A tyrosine flanked by histidines on a helix is the most distinctive residue of this site, on the target known as RNA polymerase sigma-70 region 4 domain-containing protein. The binder is a nanobody.

Target sequence, possibly a single domain: MDTVGAELHAFLIQLGKKPDCVSHKTAHYVEHILHLLSADDEETLLHFYGIFGHRQETLKSLADERKISMEELAAQIAKHLRQLAITPEWQMVKNLIHPQ

Starting nanobody: QVQLQESGGGLVQAGGSLRLSCAASGRTDSTAAMGWFRKAPGKEREFVAAINLDNGNTYYADSVKGRFAFSRDNAKNTVYLQMNSLKPEDTAVYYCVALELIKGGLTIGRLLAYWGQGTQVTVSS

The two are predicted to dock like this:
């Protein structure tokens, strides 16, 4: 995973483990950034990371549900992360997460 | 919808300064942030600077920190990018961007970026 997608990935993992790691307003902005994806792609991320009220599922469970390999699903997730990470929406909001 | 009009670009020698302006219209009380991106030939579009409109905090890309300064004129709905100590590597089209929180009514709301048309900045040796 390249550096651009890695920041978002790390943030979403942290958000799933500790939802109060950012302000409510910043979390709200991140939630709305996820809406840039299709509904199916967003749903995959919500359950993979266990965020915004969704129960976390394993890569294996999600892959089995979608009848694809774990490797194929991991590649899809990485692609979605990269797609979001290059958006101006994320590029602006990520600075709100790391105040200077 | 918000509309953005950039101005202030041009040709300047290395070491010089320019001030970019971005006037916003179309009332934007749901605007979360405004900022600047730039696109140079052969490079991907990159973040330059932004301001959080709720608290006034500013943010800069490492490549411009200390040389560029973001400011606003509260009376004119205008933000500025003061660019000092310009380098040939700063040559690009600079775009003003506004980040709007769009209420979706009965549907899911969205966070969307709106772009100006861009202004060319050229820094010669």
């Amino acid at each position: 995973m390249d550096t651009v997608g890695a920041e978002l990935h790390a943030f979403l993992i942290q958000l799933g483990k500790k939802p109060d790691c950012v302000s409510h307003k910043t979390a709200h902005y991140v939630e709305h950034i996820l809406h840039l994806l299709s509904a199916d792609d967003e749903e995959t991320l919500l359950h993979f990371y266990g965020i915004f009220g969704h129960r976390q599922e394993t890569l294996k469970s999600l892959a089995d549900e979608r009848k694809i390999s774990m490797e194929e699903l991991a590649a899809q997730i990485a692609k979605h992360l990269r797609q979001l990470a290059i958006t101006p929406e994320w590029q602006m909001v990520k600075n709100l997460i790391h105040p200077q | 919808q918000v509309q953005l009009q950039e101005s202030g670009g041009g040709l300047v020698q290395a070491g010089g300064s320019l001030r970019l302006s971005c006037a916003a219209s179309g009332r934007t009380d749901s605007t979360a942030a405004m900022g600047w991106f730039r696109k140079a030939p052969g490079k991907e579009r990159e973040f330059v600077a932004a301001i959080n409109l709720d608290n006034g905090n500013t943010y800069y890309a490492d490549s411009v920190k200390g040389r560029f300064a973001f400011s606003r004129d509260n009376a004119k709905n205008t933000v500025y990018l003061q660019m000092n100590s310009l380098k040939p590597e700063d040559t690009a089209v600079y775009y003003c961007v506004a980040l709007e929180l769009i209420k979706g009514g009965l549907t899911i709301g969205r966070l969307l970026a709106y772009w100006g048309q861009g202004t060319q900045v050229t820094v010669s040796s």

Numbering is sequential along each chain rather than by an antibody scheme. That tyrosine is the target's Tyr29, and it lies with Lys25, His28, His32 and His35 on one side of the site. The target's helical stretch from Pro88 to Leu96 and the loop after it form the other side.

All structures and outcomes here are computed, with no assay behind them. Each variant is built on the best design so far and compared with it, and swaps carry forward only where stated.

## Positions 59, 99 and 112

What is the predicted verdict on Y59F, L99Y and L112S together: help, hindrance or neither? A large hindrance. Beforehand, Tyr59 in CDR2 rests on the target's Asn95 and Leu96, while in CDR3 Leu99 lies against its Glu89 and Met92 and Leu112 grazes its Leu36 and Glu89. The variant cannot be placed reliably, so contacts cannot identify the culprit.

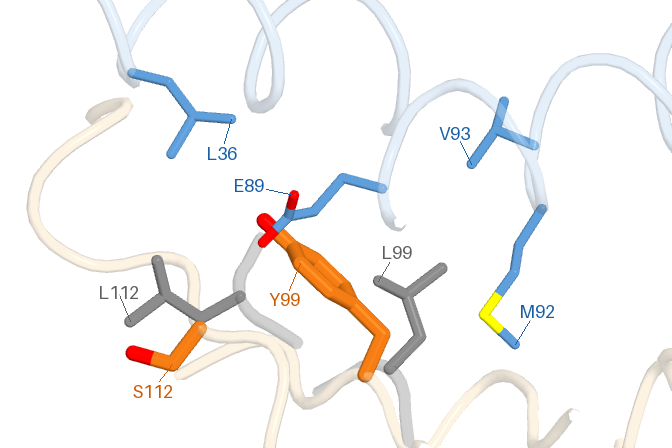
L99Y and L112S, laid onto the earlier pose near Leu36, Glu89 and Met92, with old side chains gray, new ones orange and target residues blue. Dashes in these pictures mark polar contacts in a single prediction; the description keeps to bonds found in a majority of the models.

## Position 112

What affinity change is expected from L112K? A decrease. Lysine might seem a natural partner for the target's Glu89, which the leucine only brushes. However, the model finds no dependable pose, leaving the loss unexplained.

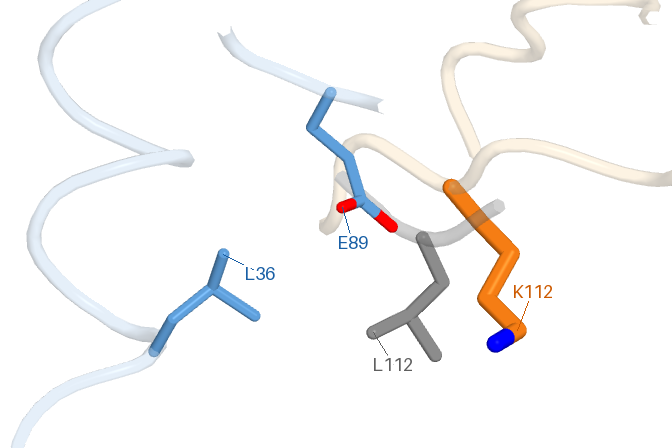
L112K beside the target's Leu36 and Glu89.

## Position 59

Is Y59H harmful or helpful to the modelled complex? Neither; it is roughly neutral. Histidine gives up the tyrosine's contact with the target's Leu96, but hydrogen-bonds to the backbone of Asn95 and His98 and reaches Gln100. The new polar contacts may simply offset the lost packing.

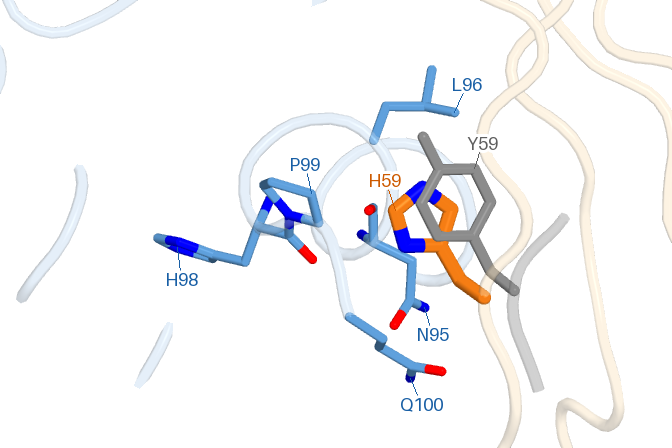
Y59H with the target's Asn95, Leu96, His98 and Gln100.

## Positions 109 and 112

Could G109T with L112I cost the binder some grip? Yes, the predicted grip loosens. In CDR3, Gly109 skims the target's His32 and His35, and Leu112 is similarly peripheral. Both replacements branch close to the backbone and might strain the loop, but without a trustworthy pose that is a guess.

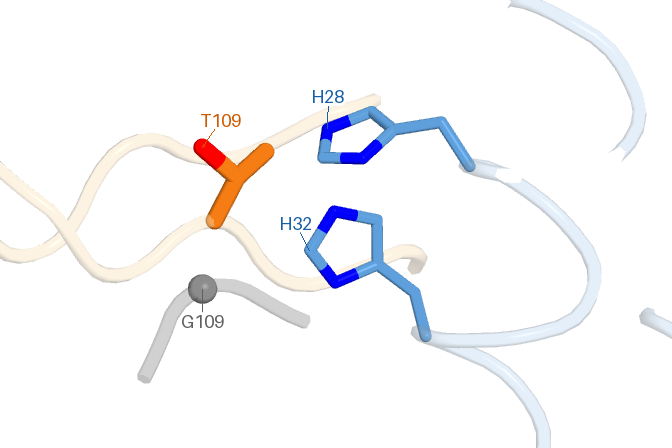
G109T near the target's His28 and His32.

## Position 101

Is L101R predicted to help or hinder? Neither, really. This CDR3 leucine lies on the target's His28 and His32, whereas arginine puts a positive charge near its Lys25. The binder's Asp54 loses its salt bridge to that lysine, but framework Glu44 gains one with the target's Arg82, which perhaps compensates.

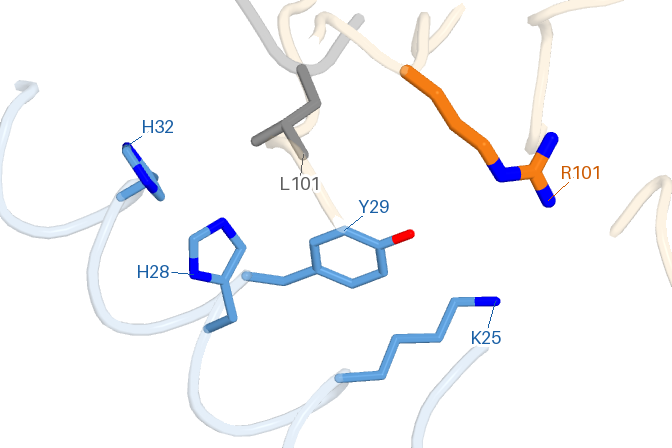
L101R among the target's Lys25, His28, Tyr29 and His32.

## Positions 58, 97 and 111

How is affinity expected to change with T58H, V97L and L111M? Hardly at all. CDR2 position 58 makes no lasting contact either way. In CDR3, Leu97 settles onto the target's Met92, which valine only grazed. Met111 keeps the leucine's contacts with the target's Tyr29, His32 and Ile33, adding Glu89 and a backbone hydrogen bond to His32. The binder's Arg110 loses its bond to the His35 backbone, so gains and losses may cancel.

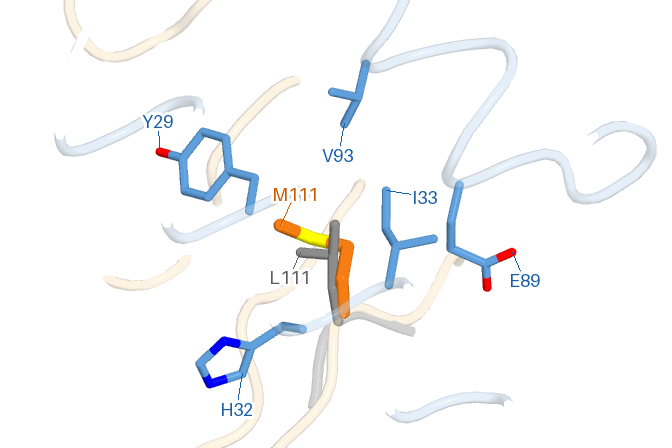
L111M against the target's Tyr29, His32, Ile33 and Glu89.

## Positions 52 and 59

Are N52D and Y59R harmful or helpful in the model? Helpful, and this CDR2 variant becomes the best design so far. Asn52 rested on the target's Leu96; Asp52 instead forms a salt bridge with Lys25, which already pairs with the binder's Asp54. Arg59 retains the tyrosine's packing on Asn95 and Leu96, extends to Gln100 and hydrogen-bonds to the His98 backbone. Both changes make chemical sense, though their shares cannot be separated.

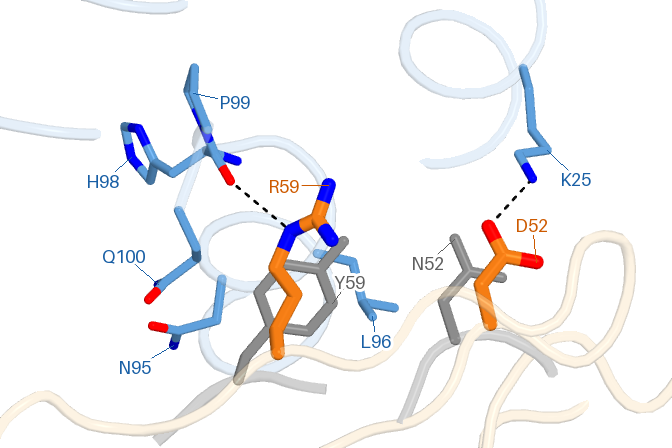
N52D and Y59R with the target's Lys25, Asn95, Leu96, His98 and Gln100.

## Positions 50 and 111

Might A50L and L111K weaken the binder's hold? Yes, it is predicted to weaken. In CDR2, Leu50 extends the alanine's contact with the target's Leu96 to Met92 and Asn95. Lys111, however, leaves the target's Tyr29, His32 and Ile33 and merely brushes Glu89. A charge probably suits that largely nonpolar patch poorly, although A50L may contribute too.

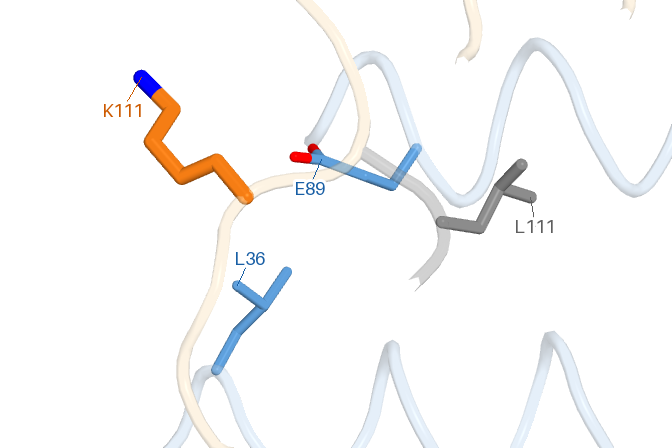
L111K near the target's Leu36 and Glu89, with the old binder laid onto the new pose.

## Position 32

What is the computed verdict on A32E? A help, making this the best design so far. The CDR1 alanine touched the target's Tyr29, while the longer glutamate lies against His28 and hydrogen-bonds to it. The binder's Asp52 also gains a hydrogen bond to Tyr29, though Arg110 loses its bond to the His35 backbone. An acid plausibly suits this corner of histidine and lysine.

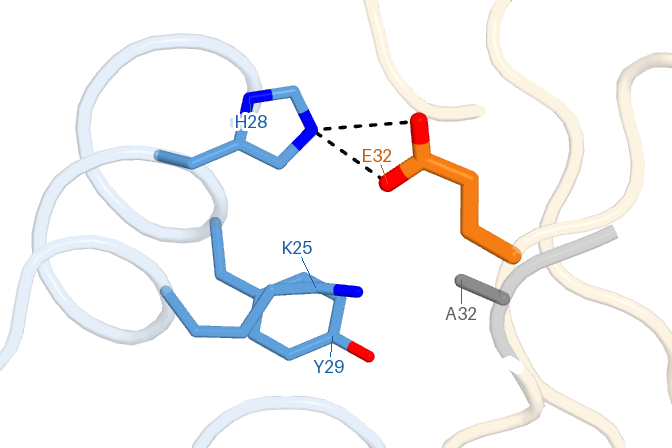
A32E facing the target's Lys25, His28 and Tyr29.

## Positions 104, 112 and 113

What is the expected effect on affinity of G104P, L112K and A113L? An increase, and all three CDR3 swaps enter the best design so far. Position 104 stays clear of the target, and Lys112 only grazes its Glu89. Leu113 keeps the alanine's contacts with the target's Pro88 and Glu89, including a backbone hydrogen bond, and adds Met92. Since L112K alone was unfavorable earlier, this extra packing or a loop stiffened by proline is the likelier cause.

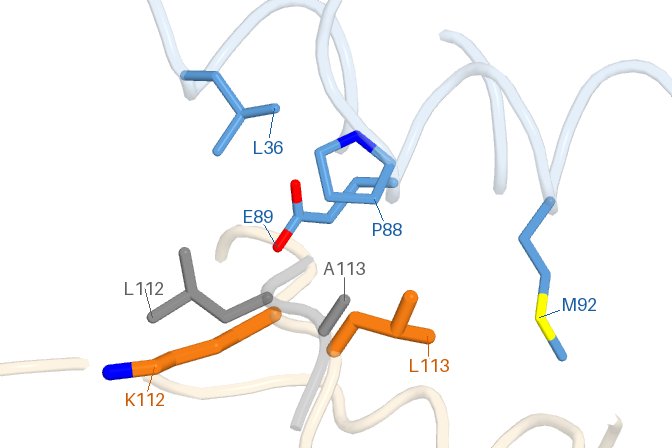
A113L and L112K by the target's Leu36, Pro88, Glu89 and Met92.

## Positions 31, 108 and 109

Do T31I, I108L and G109P harm or help the predicted complex? They harm it greatly. CDR1 position 31 has no stable contact before or after, yet neighboring Glu32 loses its links to the target's Lys25 and His28. In CDR3, Leu108 lacks the isoleucine's contact with the target's His35, and Pro109 rests on His32 and His35 without the glycine's backbone bond to His35. Either loop could be responsible.

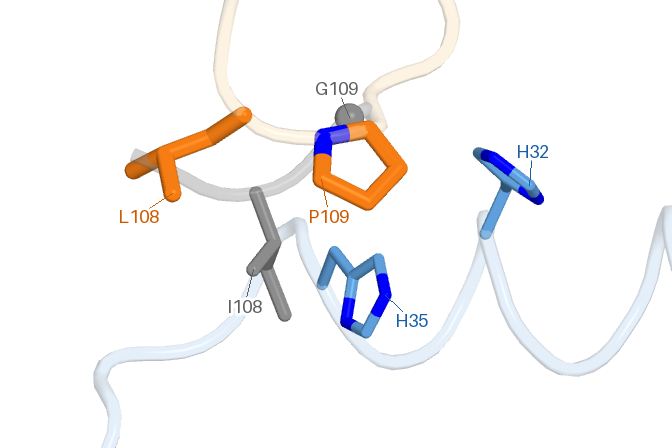
I108L and G109P near the target's His32 and His35.

## Positions 58 and 109

Could T58A with G109P loosen the grip? No, the modelled grip stays about as before. Ala58 just reaches the target's Gln100, and this time Pro109 preserves the backbone hydrogen bond to His35. The binder's Glu32 loses its salt bridge with Lys25, apparently at little cost. Proline thus looks tolerable at 109.

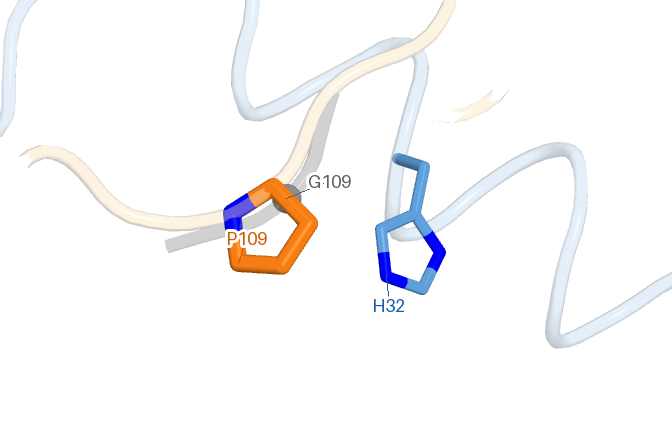
G109P beside the target's His32.

## Positions 50 and 101

Are A50I and L101I a help or a hindrance, by prediction? A hindrance. Ile50 adds the target's Asn95 to the alanine's Met92 and Leu96, and Ile101 stays on His32. Meanwhile the binder's Glu32 shifts from the target's Lys25 and His28 to Tyr29. Bulk at 50 may nudge the binder out of position, though neither enlargement there is tested alone.

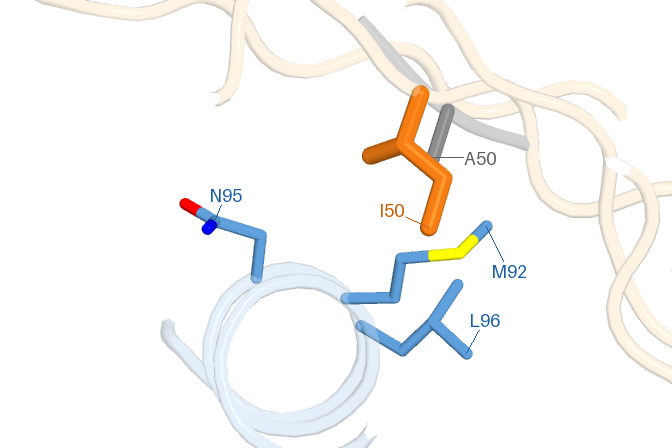
A50I against the target's Met92, Asn95 and Leu96.

## Positions 59 and 110

Which way is affinity expected to move with R59D and R110K? Down. Asp59 still touches the target's Asn95, but loses the arginine's hydrogen bonds to the Asn95 and His98 backbone, as expected of a side chain that cannot donate to carbonyls. In CDR3, Lys110 keeps contact with the target's His35 but drops Leu36. Either loss could matter.

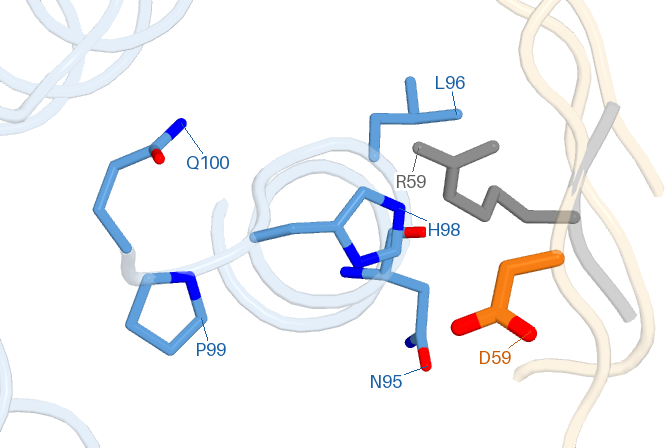
R59D with the target's Asn95, Leu96, His98 and Gln100.

## Positions 109, 110 and 111

Is the combination of G109A, R110Q and L111I harmful or helpful in the model? Harmful. Ala109 maintains the backbone bond to the target's His35, but Gln110 no longer reaches Leu36. Ile111 stays on the target's His32 and Ile33 while trading Tyr29 for Glu89. Thinner coverage of this helix is a plausible cause.

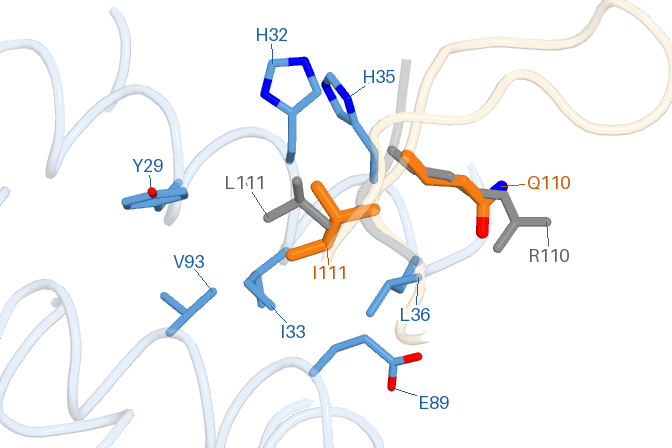
R110Q and L111I along the target's Tyr29, His32, Ile33, His35 and Leu36.

## Positions 52, 59 and 109

Would D52G, R59N and G109I cost the binder grip? Yes, the predicted grip loosens sharply. Gly52 forfeits the aspartate's salt bridge with the target's Lys25 and hydrogen bond to Tyr29. Asn59 preserves the bonds to the Asn95 and His98 backbone, while Ile109 moves its backbone bond from His35 to His32. The binder's Glu32 also leaves His28. Losing the acid at 52 is a strong suspect, though it is not isolated.

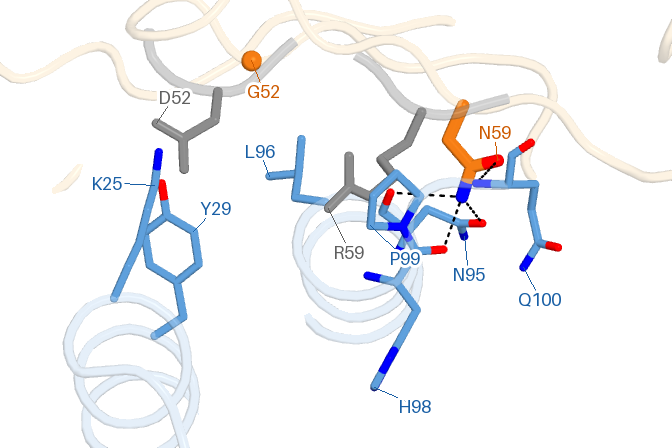
D52G and R59N with the target's Lys25, Tyr29, Asn95 and His98.

## Positions 101 and 113

What verdict does the prediction give on L101W with L113F? A major hindrance. Trp101 adds the target's His28 to the leucine's His32 contact. Phe113 still covers Pro88, Glu89 and Met92, but loses the backbone bond to Glu89. The binder's Ile108 and Gly109 also let go of His35, and Leu111 of Ile33, suggesting that one or both rings push CDR3 out of place.

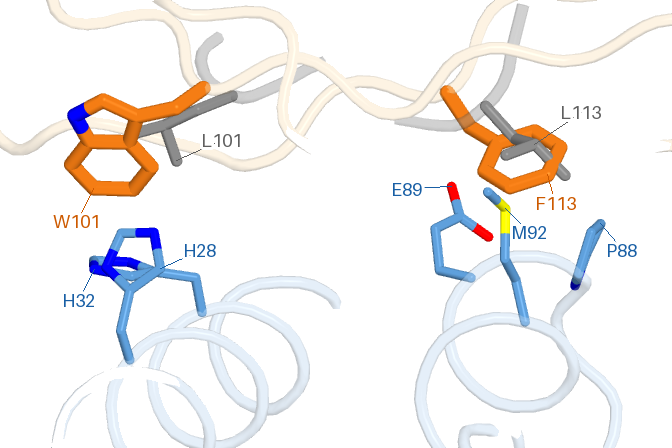
L101W and L113F by the target's His28, His32, Pro88, Glu89 and Met92.

## Positions 108 and 109

What affinity change is expected from I108L with G109P? An increase, so this becomes the best design so far. Leu108 lies on the target's His35 as isoleucine did, Pro109 keeps the backbone bond to it, and Glu32 loses its bridge to Lys25. These contacts do not explain the gain; a better-shaped loop might. The same pair fared far worse with T31I, which implicates that swap in the earlier loss.

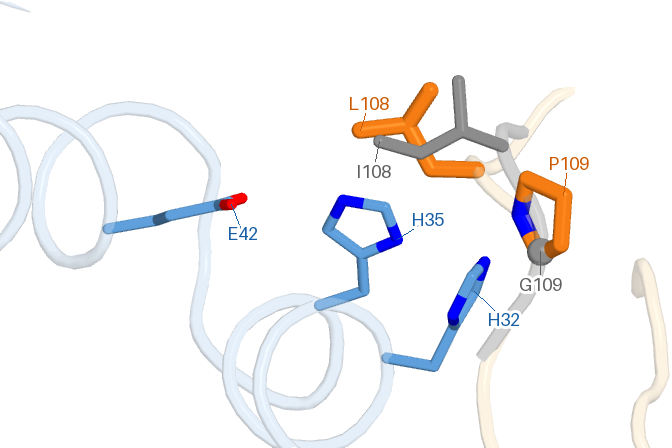
I108L and G109P near the target's His32, His35 and Glu42.

## Positions 32 and 59

Are E32N and R59I harmful or helpful to the computed complex? Very harmful. Asn32 rests on the target's Tyr29 in place of the glutamate's hydrogen bond and packing with His28. Ile59 retains only the Asn95 contact, since its hydrocarbon side chain cannot replace the arginine's hydrogen bonds. Removing polar anchors from both sides of the site probably explains the drop.

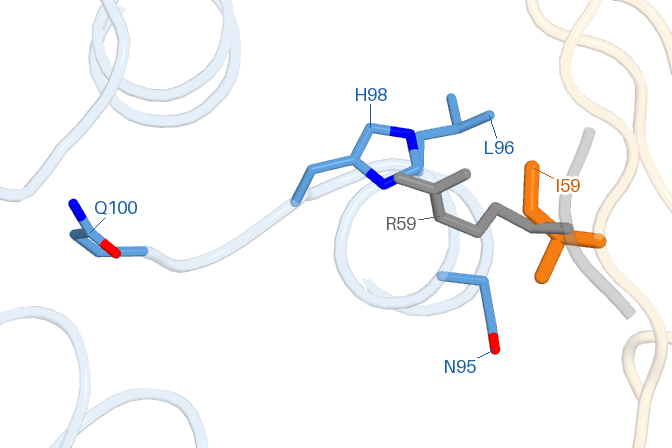
R59I with the target's Asn95, Leu96, His98 and Gln100.

## What the target wants

The overall best design carries A32E, N52D, Y59R, G104P, I108L, G109P, L112K and A113L. It is predicted to bind far better than the starting nanobody, with a confidently modelled interface.

Final sequence: QVQLQESGGGLVQAGGSLRLSCAASGRTDSTEAMGWFRKAPGKEREFVAAIDLDNGNTRYADSVKGRFAFSRDNAKNTVYLQMNSLKPEDTAVYYCVALELIKPGLTLPRLKLYWGQGTQVTVSS

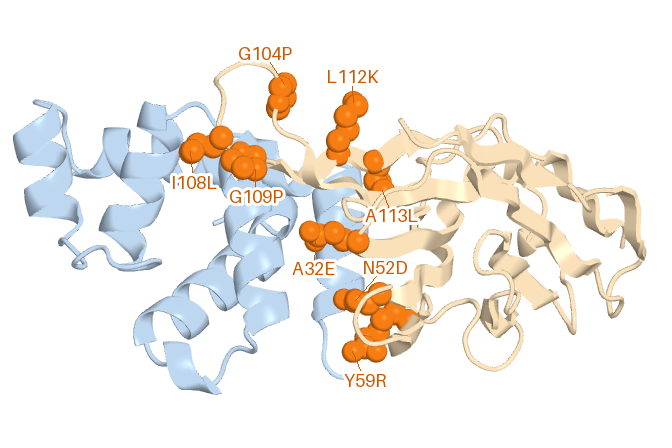
The whole final complex, with the target pale blue, the binder pale orange and side chains that differ from the start as orange spheres.

The predictions favor acids at binder positions 32, 52 and 54, facing the target's Lys25, His28 and Tyr29. At 59 they favor a long hydrogen-bond donor, arginine, reaching the backbone of Asn95 and His98.

Between these anchors they favor medium-sized nonpolar side chains: the binder's Leu111 on the target's Tyr29, His32 and Ile33, Leu99 on Tyr29 and Met92, and Leu113 on Pro88, Glu89 and Met92. The binder's Leu108, Pro109 and Arg110 gather around the target's His35, while framework Phe37, Phe47 and Trp115 cover the helix bearing Met92.

The predictions argue against isoleucine at 31 and, less surely because those swaps come in groups, against bulk at 50, lysine at 111, large rings at 99, 101 and 113, and removing the charged side chains at 32, 52, 59 or 110.